# Minibinder variants against a cystatin domain-containing protein

The binder covers a patch of a cystatin domain-containing protein from Pentapetalae. A strand and a small hydrophobic loop lie at its centre, flanked by a helical stretch near the N-terminus and a short helix bearing a tryptophan. All structures here are computer models, and every effect on binding is predicted from them rather than measured.

Target sequence: MRHHCLLLLSLVLVSYAARRSESALGGWSPIKDVNDSHVAEIANYAVSEYDKRSGAKLTLVKVSKGETQVVAGTNYRLVLKVKNGSTTASYQATVLEKPWLHFRNLTSFKPLRS

Starting binder, 78 residues: SFDFDPILATIKDERQRRGVLRIAGDIRQMYAEQQAAGLSAREQLKVFRDQLKLYVSRGGDPAAARRMMEEIKRVVLQ

Binder helix 2 runs from target L25 and G26, across V71 and A72, to K98, W100 and L101. Binder helix 3 returns from target W100 past V70 to T68 and S29. Each variant is made from and compared with the working design, the best so far, which is initially the starting binder. Mutations always refer to the binder.

## R22→S + D26→N + Q51→F

For R22→S + D26→N + Q51→F, the predicted affinity flag is down, by a wide margin. In the working design, R22 lies against target L25 and G26 and hydrogen-bonds to the V70 backbone. Binder D26 meets target V71 and A72, while binder Q51 hydrogen-bonds to the target V71 backbone. The variant cannot be placed reliably. Both backbone bonds may be lost, but the blame cannot be divided from this result alone.

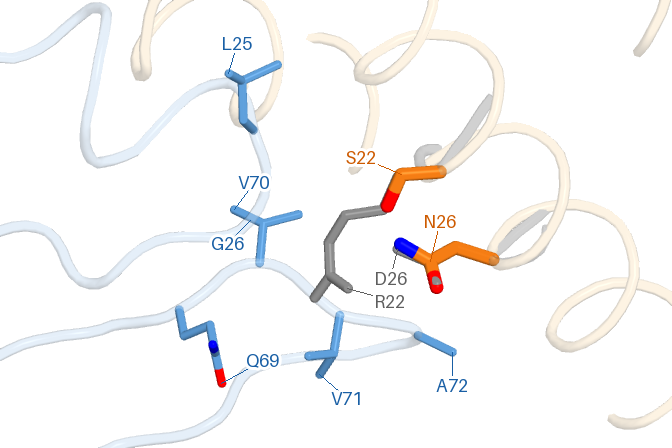
R22→S and D26→N laid onto the earlier pose, with old side chains gray, new ones orange, and target residues, including L25, G26 and V70 to A72, blue. The close-ups each come from a single predicted structure, whose polar contacts are dashed; the text goes by what most predictions agree on, which may be fewer bonds.

## Q51→F

Taken alone, Q51→F reduces predicted binding relative to the working design. Phenylalanine has no polar group to take over this helix 3 residue's hydrogen bond to the target V71 backbone. That is a likely cause, although the model gives no dependable view of the new contacts.

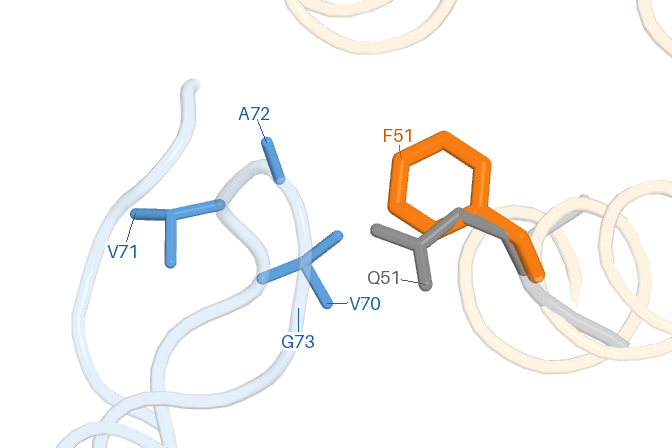
Q51→F beside target V70, V71, A72 and G73.

## Q51→I

Modelled binding for Q51→I shows a large loss against the working design, and the binding position is uncertain. Isoleucine also cannot bond to the backbone of target V71. Despite its hydrophobic side chains, this target loop seems to need a polar partner for its main chain.

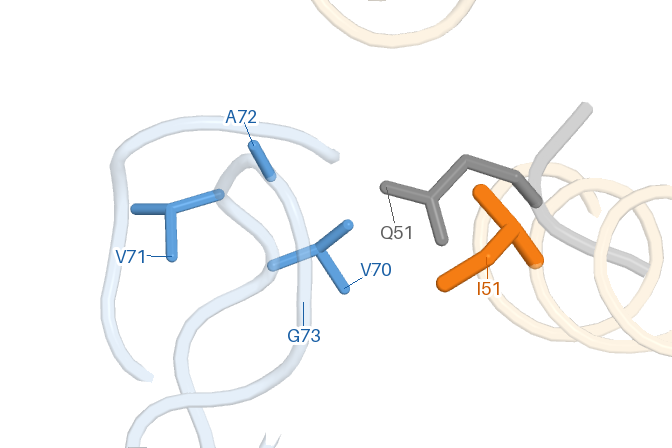
Q51→I beside target V70 through G73.

## G59→R

Honestly, G59→R looks like a long step backward in the prediction. Binder G59 sits in the loop after helix 3 and only grazes target A24. No trustworthy complex emerges with arginine. Glycine may allow a turn that other residues strain, or there may be little room for a side chain.

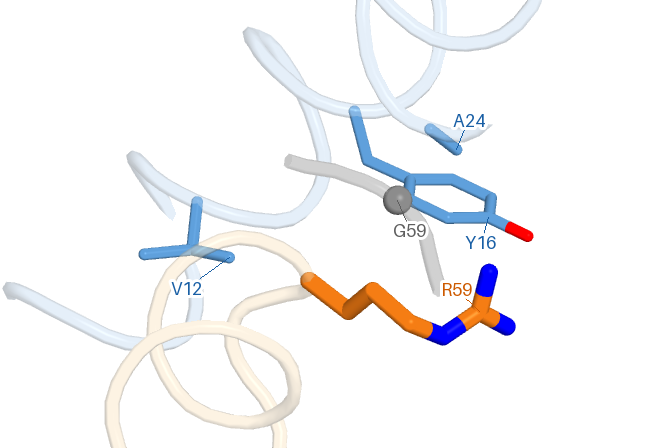
G59→R laid onto the earlier pose, with target V12, Y16 and A24.

## E33→A + Q51→M + R58→K

The computed affinity flag for E33→A + Q51→M + R58→K is sharply down. Alanine cannot keep binder E33's salt bridge to target K98, and methionine lacks the amide that bonds to target V71. Lysine preserves the charge of binder R58, but perhaps not its hydrogen bond to target T68 or its fit against S23, S29 and V70. With no settled pose, these possible costs remain entangled.

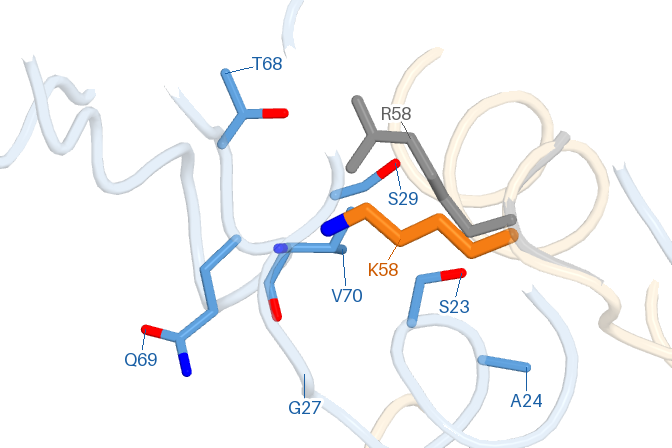
R58→K laid onto the earlier pose, near target S23, S29, T68 and V70.

## R15→K + V47→E + R58→P

What R15→K + V47→E + R58→P does to expected binding is reduce it. Binder R15 only brushes target S21 and L25, whereas binder V47 rests on target W100, where a carboxylate seems a poor substitute. Proline gives up the side-chain bond to target T68 and may distort the end of helix 3. The new interface is too uncertain to check either idea.

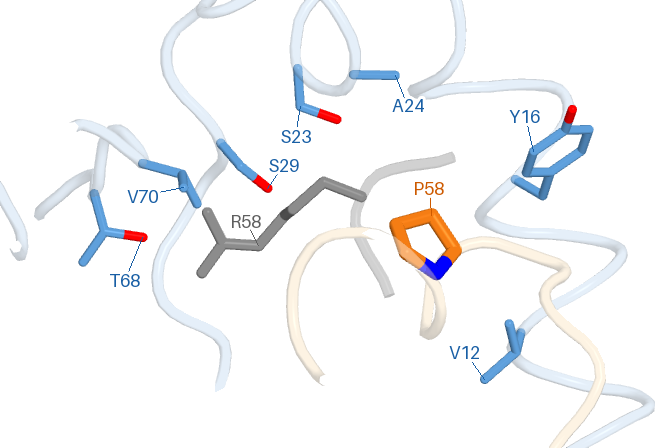
R58→P laid onto the earlier pose, near target A24, S29, T68 and V70.

## R22→F + V47→L + G59→Y

For R22→F + V47→L + G59→Y, the predicted result is a loss of binding relative to the working design. Phenylalanine cannot reproduce binder R22's bond to the target V70 backbone, leucine reshapes the side chain facing target W100, and tyrosine replaces the loop glycine. Any of these could contribute, and the model finds no convincing arrangement.

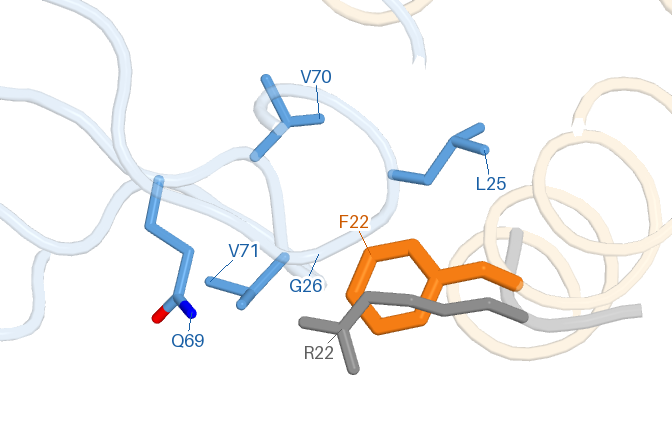
R22→F with target L25, G26 and Q69 to V71.

## L39→F

L39→F looks like a step backward for computed binding. Binder L39 lies in the loop between helices 2 and 3, at the very edge of target W100. An aromatic ring could in principle stack there, but no reliable pose supports this, and the contacts leave the loss unexplained.

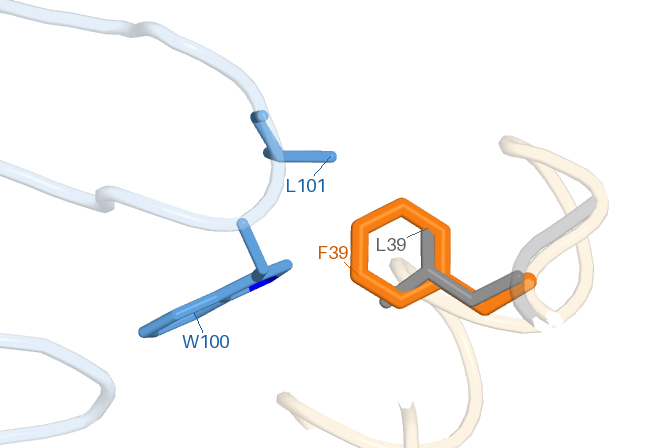
L39→F laid onto the earlier pose, beside target W100 and L101.

## M30→I

For M30→I, the predicted affinity flag is up. Both side chains reach from helix 2 to target A72 and W100. Isoleucine is less flexible and may fill this hydrophobic space at a lower cost in ordering. Farther along the helix, binder R15 gains contact and a salt bridge with target E22, which may also help. The working design now carries I30.

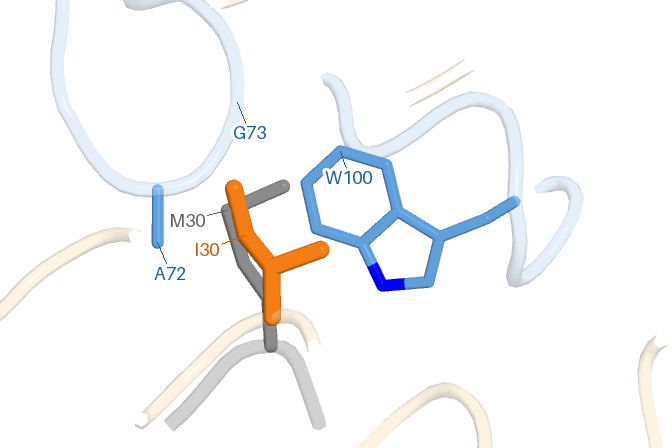
M30→I with target A72, G73 and W100.

## G19→L

G19→L does essentially nothing to predicted binding. The helix 2 glycine hardly reaches target L25, while leucine settles against it. The pairing is chemically sensible, but may be too exposed to add much. The working design keeps G19.

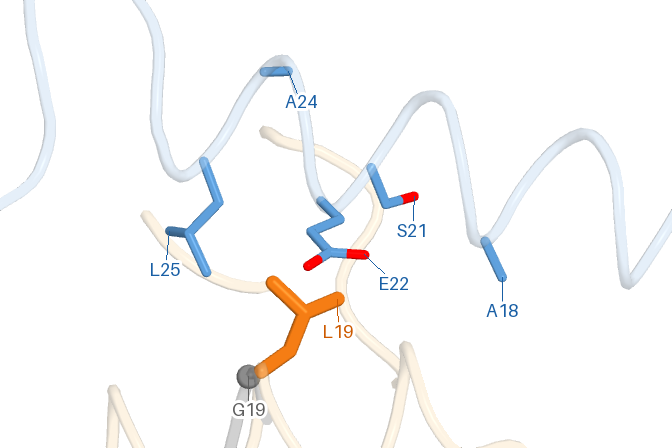
G19→L with target S21, E22, A24 and L25.

## Q51→T

Computed binding for Q51→T falls far below that of the working design, with no dependable placement. Threonine is polar but probably too short to reach the target V71 backbone as glutamine does. Like isoleucine, it is also β-branched and less suited to a helix, which may explain why both cost more than phenylalanine.

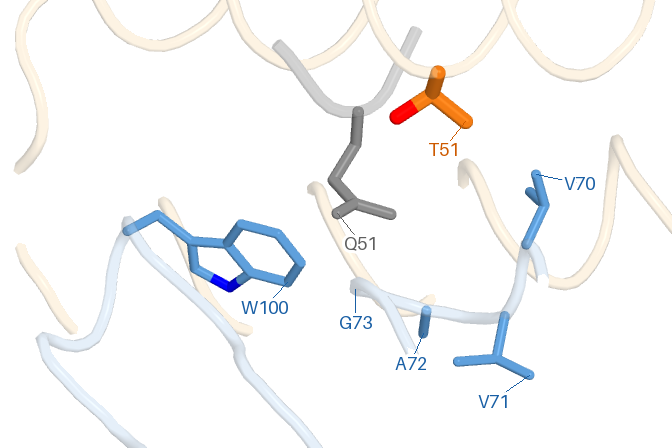
Q51→T with target V70 through G73 and W100.

## I30→F + E33→V + L54→V

Frankly, I30→F + E33→V + L54→V looks like a major setback for modelled binding. Phenylalanine may crowd the space that binder I30 fills beside target A72 and W100. Valine at 33 can form neither the salt bridge to target K98 nor the hydrogen bond to W100, and valine at 54 has less reach toward target V70. The complex is poorly defined, and no single mutation is isolated.

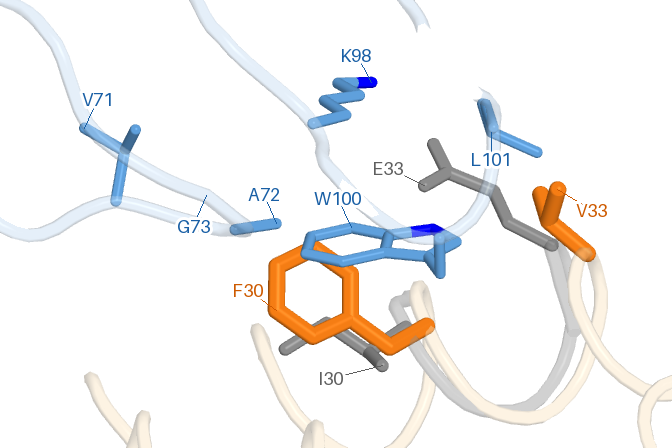
E33→V and I30→F laid onto the earlier pose, near target A72, K98, W100 and L101.

## R15→W

The predicted affinity flag for R15→W is flat. Arginine, near the start of helix 2, forms a salt bridge with target E22, while tryptophan instead leans on target R20 and A24. The new packing may offset the lost charge pair, or neither may matter much. The mutation is not kept.

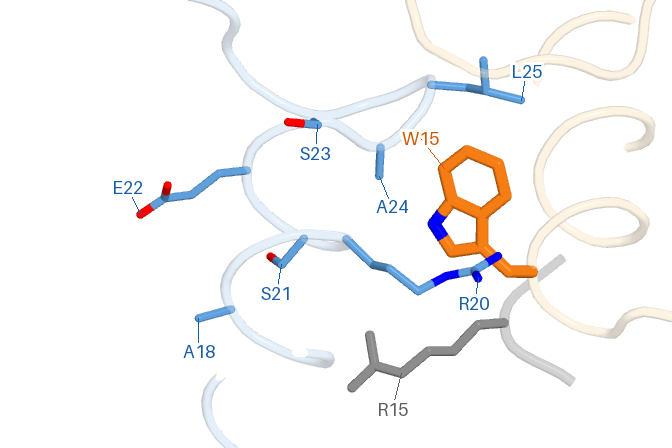
R15→W with target R20, E22, A24 and their neighbours.

## R58→H

What R58→H does to predicted binding is improve it greatly. In the working design, R58 hydrogen-bonds to target S29 and T68, lies against S29 and V70, and shares a backbone-to-backbone bond with target A24. Histidine nestles among target A24, S29, T68 and V70, bonding to both the side chain and the backbone of T68. A compact polar ring appears to suit this strand better than a long, flexible chain. Elsewhere, binder L54 gains contact with target T74, and binder E33 loses its packing against target K98. H58 joins I30 in the working design.

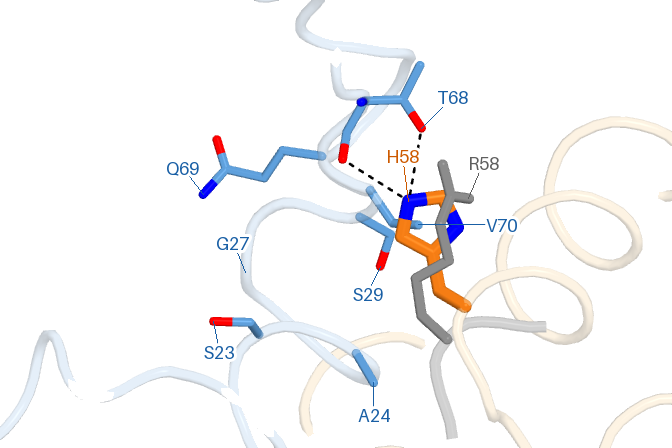
R58→H among target A24, S29, T68 and V70.

## R15→K + V20→F + V47→H

Modelled binding for R15→K + V20→F + V47→H shows a gain over the working design. Binder R15 touches target S21 in the current model, and lysine meets target E22 instead. Neither residue at binder position 20 holds a lasting contact with the target. Histidine at 47 keeps valine's contact with target W100 and extends to P99, although binder E33 stops packing against that tryptophan. Ring-against-ring packing is a plausible benefit, but the credit belongs to the set. All three mutations are carried forward.

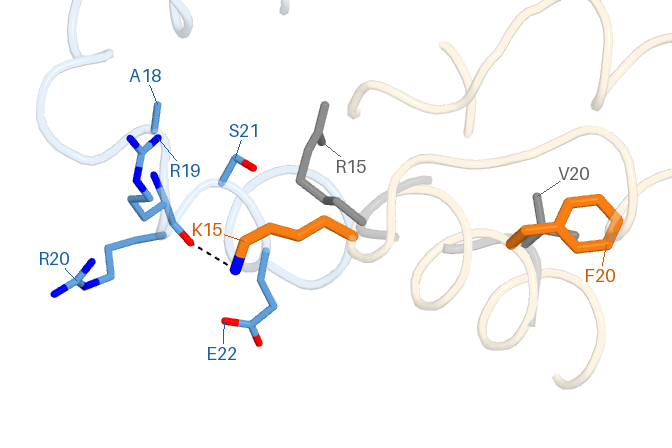
R15→K and V20→F with target A18 through E22, the old binder laid onto the new pose.

## K15→R

Honestly, K15→R looks like a wash in the prediction. Lysine's contact with target E22 gives way to a hydrogen bond from arginine to target S21. This reversal suggests that the preceding gain comes from binder F20, H47 or both. The working design retains K15.

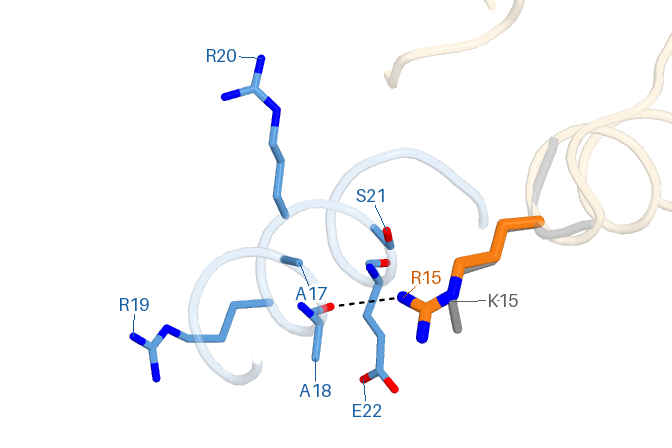
K15→R beside target A17 through E22.

## S57→E

For S57→E, the computed affinity flag is flat. Neither side chain at this helix 3 position engages the target consistently, which may explain the tolerance for added charge. Next door, binder H58 picks up contact with target Q69 and loses its bond to the T68 backbone. The working design keeps S57.

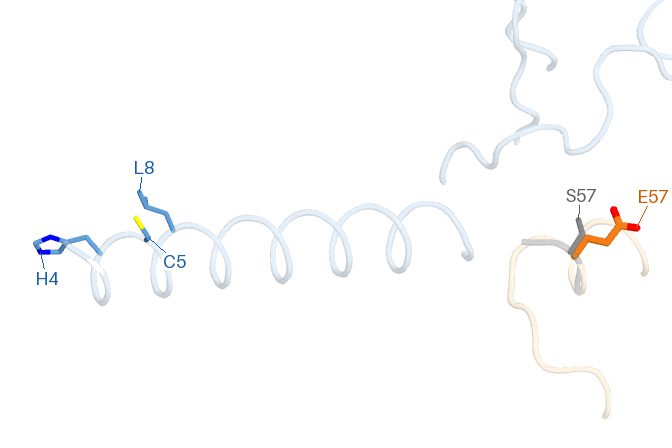
S57→E with target H4, C5 and L8.

## G59→I

G59→I strongly reduces expected binding relative to the working design. Isoleucine, like glycine, only skims target L25, but the binder shifts. Binder I23 gains contact with target V14 and L25, and binder Y55 with target V70. Meanwhile, binder Q51, L54 and H58 lose their packing against target G73, T74 and T68, respectively. Replacing the glycine seems to unseat helix 3, a reading consistent with the arginine and tyrosine variants. G59 stays.

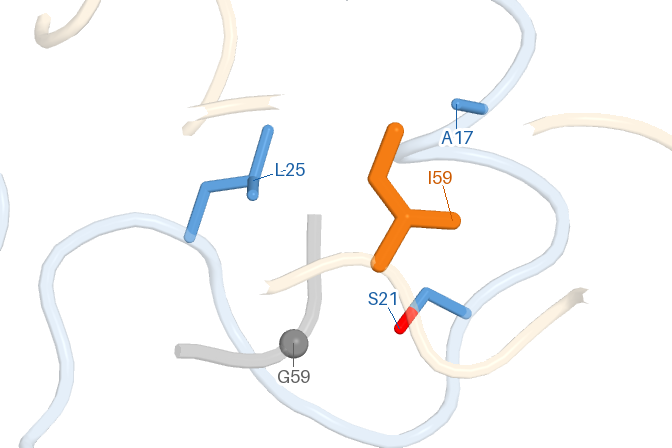
G59→I with target A17, S21 and L25, the old binder laid onto the new pose.

## The best design

The best design carries R15→K + V20→F + M30→I + V47→H + R58→H. Its predicted binding is far better than that of the starting binder, and its interface is modelled with confidence.

Final sequence: SFDFDPILATIKDEKQRRGFLRIAGDIRQIYAEQQAAGLSAREQLKHFRDQLKLYVSHGGDPAAARRMMEEIKRVVLQ

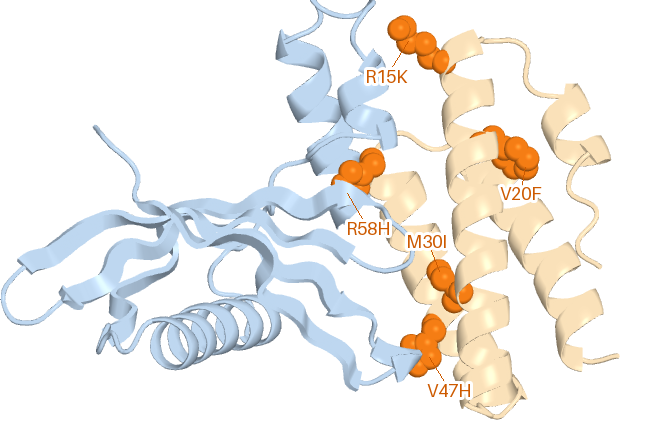
The whole final complex, with the target pale blue, the binder pale orange and side chains that differ from the start as orange spheres.

## What this target wants from a binder

The predictions favor well-placed polar groups along the target's central strand and loop. Binder position 51 calls for glutamine, whose amide reaches the backbone of target V71 and G73. Position 58 does best with histidine, which combines hydrogen bonds to target T68 and S29 with packing against V70.

Around target W100, the models prefer isoleucine to methionine at binder position 30. Binder H47 against target P99 and W100, binder E33 paired with target K98, and binder L54 against target V70 and T74 also belong to the favored interface, though these positions are varied only in combination. The same caution applies to binder R22 on target G26 and binder D26 on target V71 and A72.

Binder positions 15, 19 and 57 tolerate the substitutions tried, with no clear predicted gain. The predictions argue against hydrophobic or short side chains at 51, phenylalanine at 39, and bulky replacements for the glycine at 59.